User: The target is a KfrA N-terminal DNA-binding domain-containing protein from Methylobacterium.

Target sequence: MSDRASIDAAYTGSPNVMMRAWQAKADASPEKVVSFMGLENRNGAVPTNDSPNGGGPAVTREWSSAVDLIREASEAIRVGEERAAELEAQLAQVVAQADLEIRRLEQEVATGVQNLARSEERVRLAEARAAEAEEWLVRLHDAAIEAFGNRAKPTPVASAPEETE

Starting minibinder, 63 residues: TLRRFFAELREELERAVEELLRIAENAGDDPESRRAAAPAVGDIRRRLRDILRRLRRFRRRFR

Computed backbone of the complex, before any changes:
Amino acid sequence: MSDRASIDAAYTGSPNVMMRAWQAKADASPEKVVSFMGLENRNGAVPTNDSPNGGGPAVTREWSSAVDLIREASEAIRVGEERAAELEAQLAQVVAQADLEIRRLEQEVATGVQNLARSEERVRLAEARAAEAEEWLVRLHDAAIEAFGNRAKPTPVASAPEETE
Amino acid sequence: TLRRFFAELREELERAVEELLRIAENAGDDPESRRAAAPAVGDIRRRLRDILRRLRRFRRRFR
């Protein structure tokens, strides 16, 4: 911002334009801000105390301290805003990583549930087949007893072995 | 809430600066007018110190 634009902007009543103009003055020349406020520290190395014309040391200290406090507060706010932006960016990154990890874990759980269901189905089918086989063994046992249990054990073996031929 | 916290502090700082500039313009270069305005400048200083105190508390909390 040029100094001419700053002067015009400072009197428009727009807070952002006024603050920007003030910052440009303070950044470019802190002595100009003090002079604009009507305060200048005389350096003569020997301040003459009790000057009623200049408002005395207490009045000068009030105005000079106000300018110093404005500069300090402006810088502290700027630094705090930068730190807050850094913290918000860090939080956003952590949230994004956590979201990705949650989605990955949800997919792993879904796969595990599916695999468990398949394994349970295989066990159910295997148990059903085992039960069916045991039932058939009973039926075969009963049929063998009925067919050969009464016919004397030395049945003609020639019939069975001849079928393997 | 951090954006609101700093936005409010910035608005308070802007109001304090606007008031100080208005006081300076009204007082001009006249030493007696500057002396008469000193209490109002003191009020502005207290408001600025309050802003700084809140900023230091934030710094301690959030590093």

How does this design sit on the target?

Reply: Its two helices lie against a mostly helical surface. Binder L13, V17, L48, L52 and L55 cover the target's largely nonpolar stretch from L69 to I77, while binder L20, I23, A24 and V41 gather around target W63. Binder R3, R10 and R45 form salt bridges with target E88, E81 and E62, respectively. All structures and binding outcomes here are computed predictions, not measurements.

User: Binder L21 rests on target F36 and M37, and binder F58 grazes target G80. Do L to W at position 21 and F to Y at position 58 give the target a stronger partner?

Reply: No, a weaker one is predicted, so the start remains the baseline. The mutant has no reliable placement. Tryptophan may be too bulky here, but either replacement could be responsible.

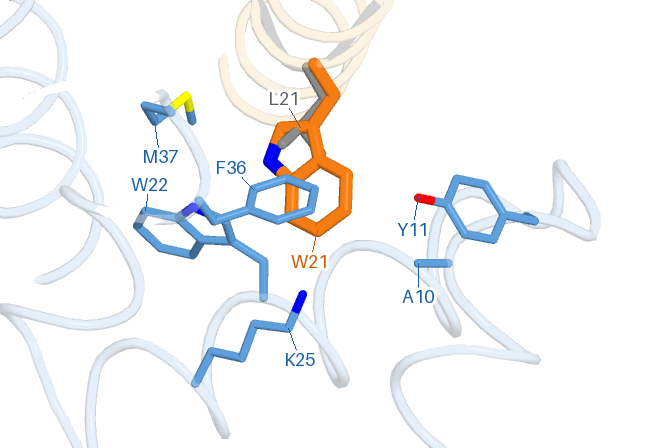
L to W at position 21, overlaid on the earlier pose, with the old side chain gray, the new one orange and target residues, including F36 and M37, blue. The close-ups each come from a single predicted structure, whose polar contacts are dashed; some don't hold up in repeat predictions, and the text doesn't count them.

User: Binder A24 sits against target M37 and W63. Does A to R at position 24 weaken or strengthen binding?

Reply: It weakens predicted binding, and no dependable pose emerges. A long, charged side chain probably fits poorly where alanine's methyl group meets nonpolar neighbours.

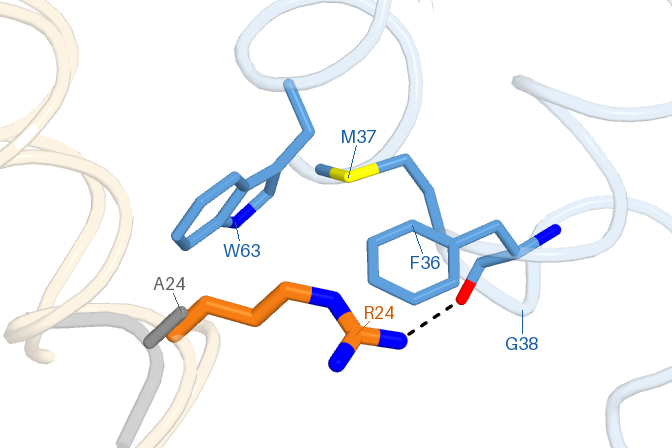
A to R at position 24, near target F36, M37 and W63.

User: Binder E18 brushes target P15, and binder L52 lies on target E72 and A73. Are E to A at position 18 and L to Y at position 52 bad news for binding?

Reply: Yes, very bad news in the prediction, with the pose left uncertain. Tyrosine may crowd the target helix, though its effect cannot be separated from the loss of glutamate.

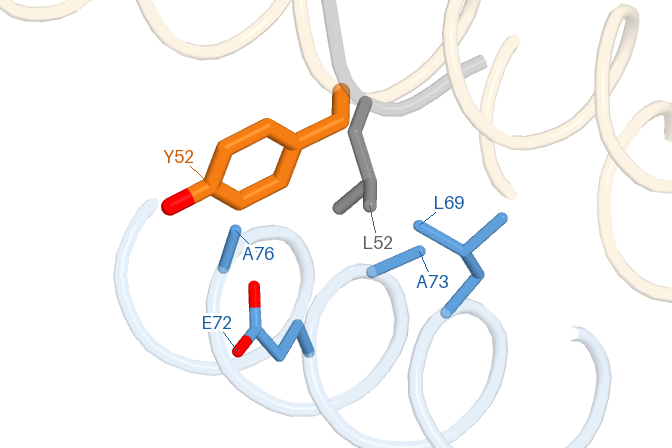
L to Y at position 52, beside target L69, E72, A73 and A76.

User: Binder R34 hydrogen-bonds to the backbone of target G38. Does R to Q at position 34 make a stronger partner?

Reply: No, a roughly equivalent one is expected, and the baseline stays. Glutamine only skims target V59 and W63. The pose shifts, with binder L21 trading target F36 for W22 and binder L20 leaving target M37. The original hydrogen bond seems dispensable.

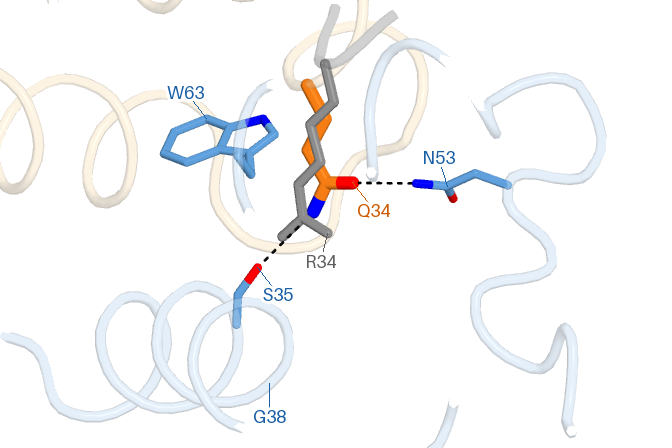
R to Q at position 34, with target G38, N53 and W63.

User: The backbone of binder R63 hydrogen-bonds to target R83. Does R to A at position 63 weaken or strengthen binding?

Reply: Neither; predicted binding is about steady. Alanine hardly reaches target R83, but in the shifted pose binder F58 meets target G80 and R83. That may offset contacts lost by binder L20 and L21.

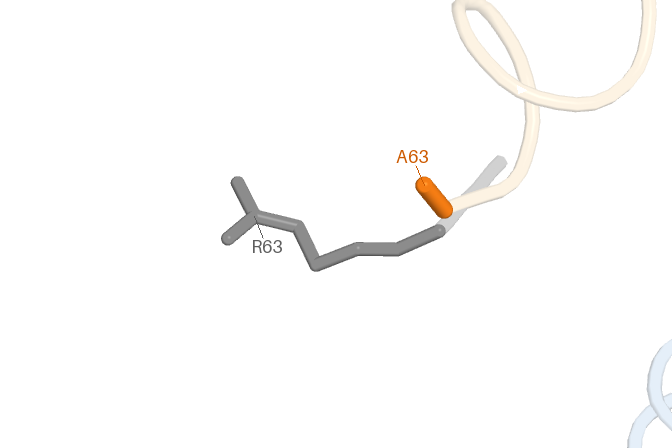
R to A at position 63, with no target residue close enough to draw.

User: Binder A38 only just reaches target V59 and E62. Is A to V at position 38 bad news?

Reply: No, it is good news for predicted binding, and this mutant becomes the baseline. Valine settles against both residues, its extra methyl groups probably filling space that alanine leaves open. Binder P31 also gains target G54, while binder L20 loses target M37.

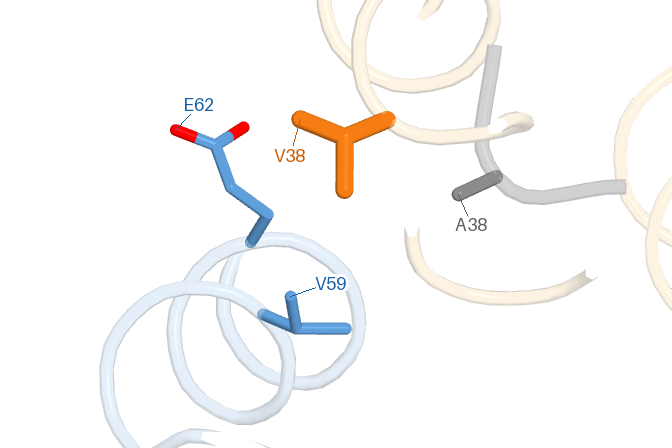
A to V at position 38, beside target V59 and E62.

User: Binder L2 leans on target A84. Does L to G at position 2 give a stronger partner than this baseline?

Reply: No, a weaker one is predicted. Glycine makes no lasting contact, the pose moves, and binder F62 loses its backbone hydrogen bond to target R83. Removing leucine likely costs packing, and glycine may also fray the helix.

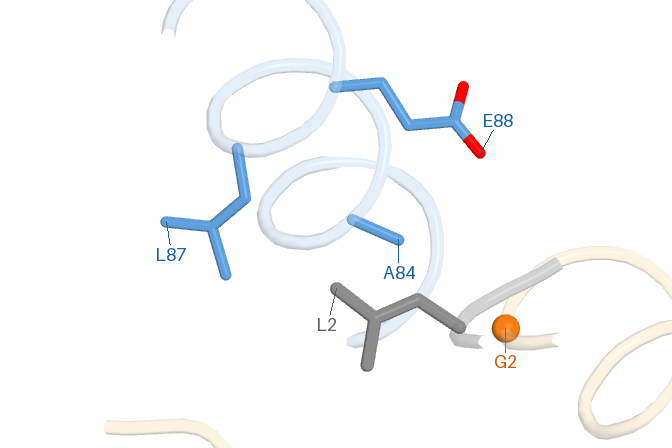
L to G at position 2, near target A84, L87 and E88.

User: Binder R34 now has a backbone hydrogen bond with target W63. Binder R45 makes a salt bridge to target E62, a hydrogen bond to S65 and contacts with A66 and L69. Do R to Q at position 34 and R to K at position 45 weaken or strengthen binding?

Reply: Neither; computed binding holds about level, so neither is kept. Glutamine meets target P15, and lysine retains the salt bridge, hydrogen bond and nonpolar neighbours. Either positive side chain appears to suit position 45.

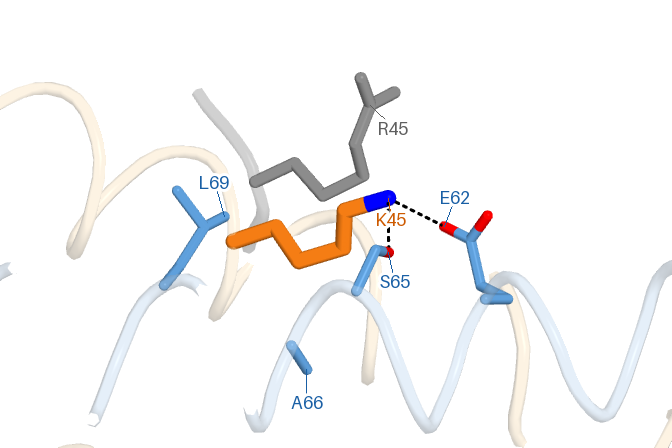
R to K at position 45, with target E62, S65, A66 and L69.

User: In this baseline, binder A24 touches target W63. Is A to R at position 24 bad news alongside binder V38?

Reply: Yes, predicted binding is far worse. Arginine lies against target W22, F36 and W63, but the binder shifts and loses backbone hydrogen bonds to target W63 and R83. Making room for it seems to disturb both ends of the interface.

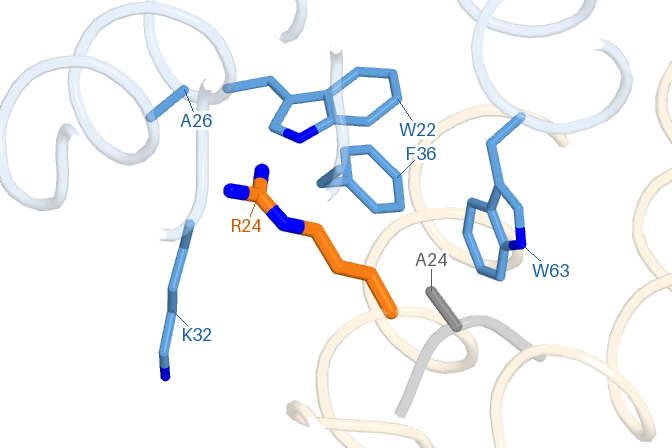
A to R at position 24, among target W22, F36 and W63.

User: Binder I51 lightly touches target A73 and I77. Does I to M at position 51 make a stronger partner?

Reply: No, a comparable one is predicted. Methionine only grazes target I77, suggesting a tolerant edge position. The pose adjusts, bringing binder F6 onto target I77 and binder F58 onto target G80, without evident benefit.

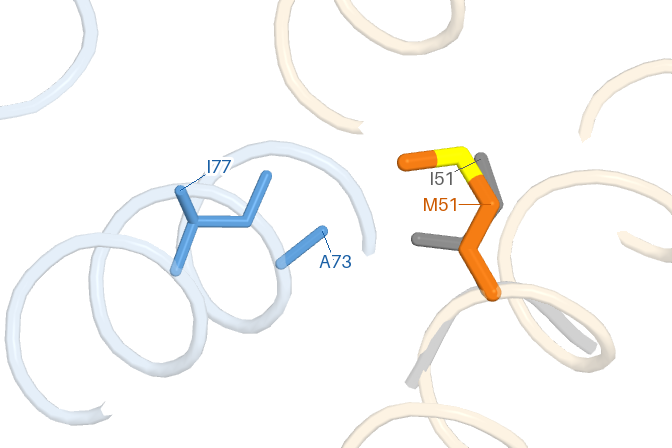
I to M at position 51, beside target A73 and I77.

User: Binder R59 has no persistent contact, while binder F62 touches target L87 and bonds through its backbone to target R83. Do R to I at position 59 and F to M at position 62 weaken or strengthen binding?

Reply: They weaken it sharply in the prediction. Isoleucine reaches target G80 and methionine meets target A84 and L87, but the altered pose puts binder R63 near target R83. Repulsion between those positive charges may outweigh the added packing; neither replacement can be singled out.

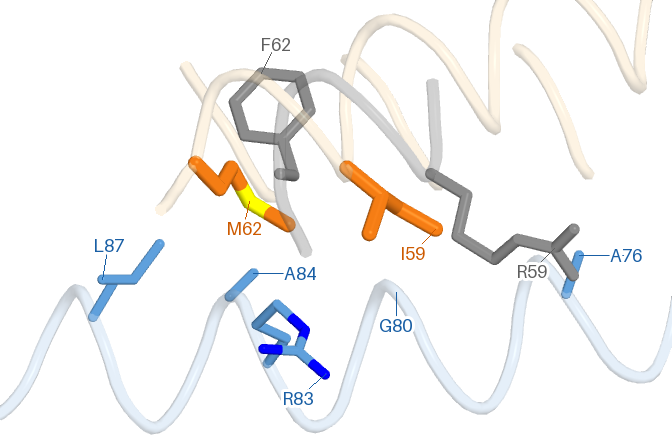
R to I at position 59 and F to M at position 62, near target G80, R83, A84 and L87.

User: Binder D29, in a loop, makes no steady contact, and binder L55 rests on target A76 and I77. Are D to G at position 29 and L to F at position 55 bad news?

Reply: Yes, expected binding falls a long way. Glycine stays out of contact, phenylalanine keeps only target A76, and binder F62 lets go of target R83 and L87. The rigid ring may fit badly, or glycine may loosen the loop.

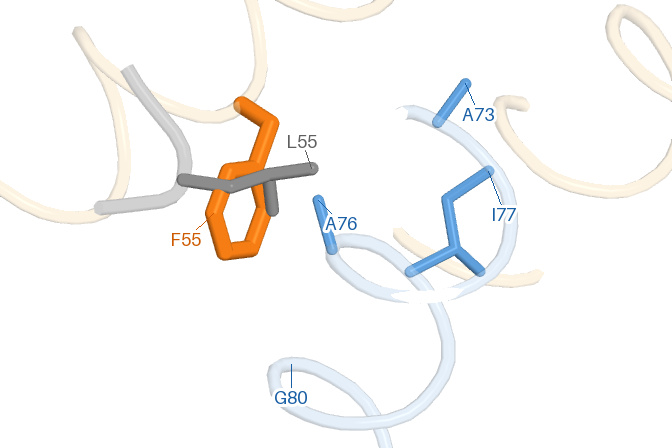
L to F at position 55, beside target A76 and I77.

User: Binder V38 contacts target V59 and E62, and binder L52 contacts target E72 and A73. Do V to Y at position 38 and L to M at position 52 give a stronger partner?

Reply: No, a much weaker one is predicted, with no trustworthy pose. Tyrosine could overfill the space that suits valine, although methionine may share the blame.

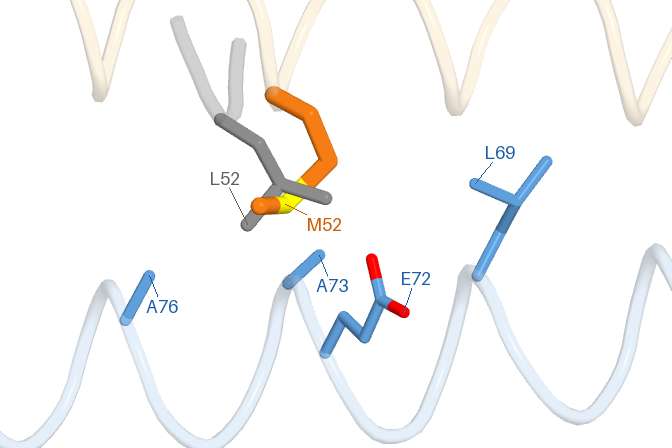
L to M at position 52, near target E72 and A73.

User: Binder R45 engages target E62, S65, A66 and L69, and binder L55 covers target A76 and I77. Do R to K at position 45 and L to M at position 55 weaken or strengthen binding?

Reply: They strengthen predicted binding, and both join V38 in the baseline. Lysine preserves the salt bridge and hydrogen bond, and methionine keeps both of leucine's neighbours. Binder R10 gains packing against target I77 and E81, and binder F58 against target G80, while binder F6 leaves target A84. Flexible methionine may help the helices settle, but neither replacement appears alone, so the credit belongs to the pair.

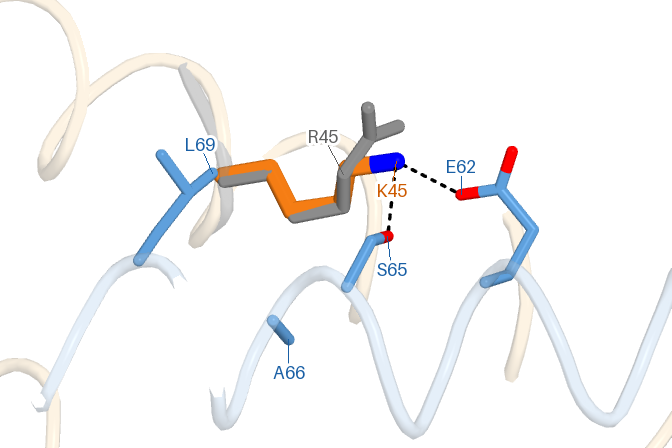
R to K at position 45, with the old binder overlaid on the new pose beside target E62, S65, A66 and L69.

User: Binder R34 now has backbone hydrogen bonds with target M37 and W63 and sits near the positive target R42. Binder R59 remains unengaged. Are R to Q at position 34 and R to I at position 59 bad news?

Reply: Yes, modelled binding is far worse. In a shifted pose, glutamine skims target V59 and W63, isoleucine skims target A76 and V79, and binder R10 loses packing against target E81. Suspicion falls on isoleucine, since this glutamine is tolerated in earlier mutants, though against different baselines.

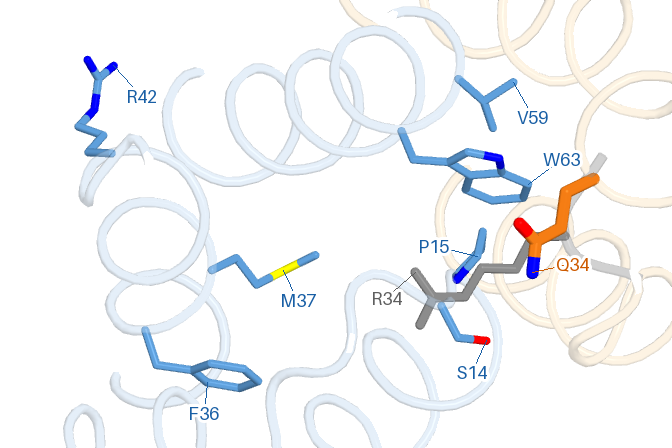
R to Q at position 34, with target M37, R42, V59 and W63.

User: Binder A24 nestles among target F36, M37 and W63, and binder L48 lies on target L69 and I70. Do A to Q at position 24 and L to Y at position 48 make a stronger partner?

Reply: No, a far weaker one is expected, and its placement is unresolved. Both replacements bring bulk and polarity to nonpolar sites, so either could spoil the fit.

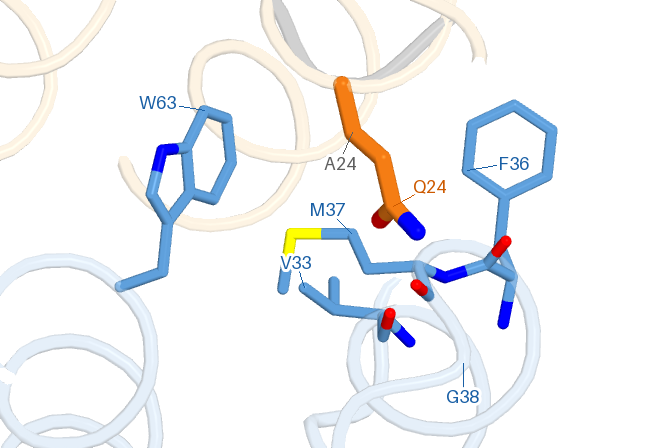
A to Q at position 24, overlaid on the earlier pose near target F36, M37 and W63.

User: Binder V41 presses on target W63. Does V to I at position 41 weaken or strengthen binding?

Reply: Neither; it is predicted to stay about the same. Isoleucine holds that contact, and a shift brings binder R34 onto target L39. The extra carbon seems to be tolerated without adding much.

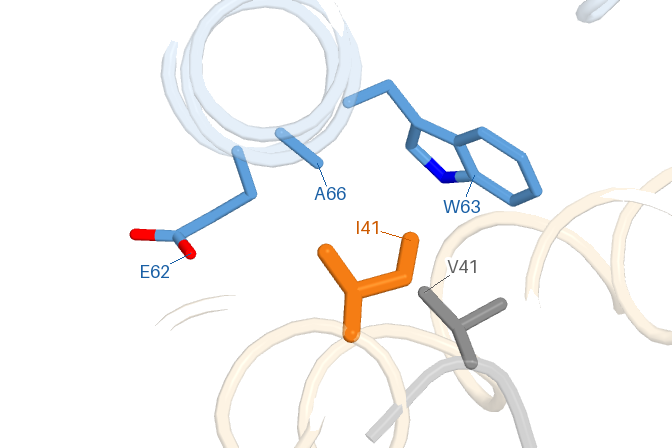
V to I at position 41, beside target E62, W63 and A66.

User: Binder I23 touches target W63, and binder I51 now rests on target I77. Are I to L at position 23 and I to V at position 51 bad news?

Reply: No, neither good nor bad for predicted binding, so the baseline stands. Leucine eases away from target W63, while valine keeps target I77. As the pose moves, binder A37 reaches target W63 and binder L20 reaches target A66, but binder L13 loses target A73. These changes may cancel out.

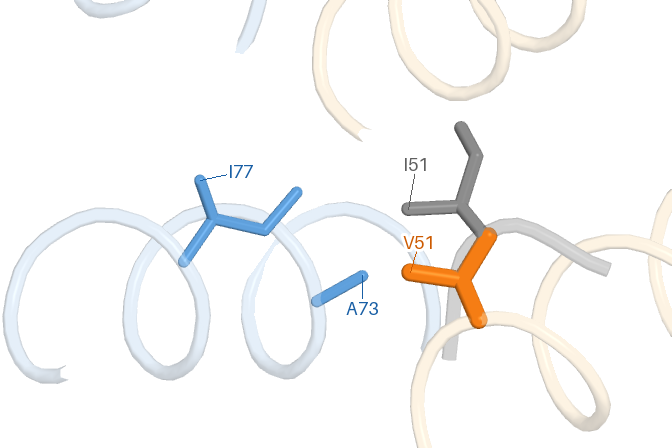
I to V at position 51, near target A73 and I77.

User: Which design is best overall?

Reply: The one carrying A to V at position 38, R to K at position 45 and L to M at position 55. It is predicted to bind far better than the start, with moderate confidence in its interface.

Final sequence: TLRRFFAELREELERAVEELLRIAENAGDDPESRRAAVPAVGDIKRRLRDILRRMRRFRRRFR

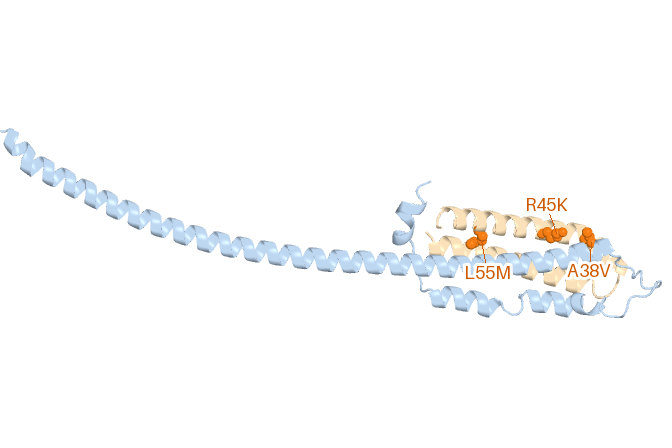
The whole final complex, with the target pale blue, the binder pale orange and the changed side chains as orange spheres.

User: What does this target want from a binder?

Reply: The predictions favor a closely fitted nonpolar face. Binder L13, V17, L48, L52 and M55 cover the target from L69 to I77, and binder L20, I23, A24 and V41 surround target W63. They favor a small alanine at position 24, a modest branched valine at 38, and leucine over glycine at 2. Positive side chains at binder positions 10 and 45 pair with target E81 and E62, and K45 does best in company with M55. Conservative nonpolar replacements at 23, 41 and 51 make little difference.

The clearest thing to avoid is arginine at position 24. Mutants with new aromatic rings at 21, 38, 48, 52 or 55, or isoleucine at 59, also fare poorly, though each carries a second replacement. Overall, the predictions favor small adjustments that fill gaps while preserving contacts at both ends of the interface.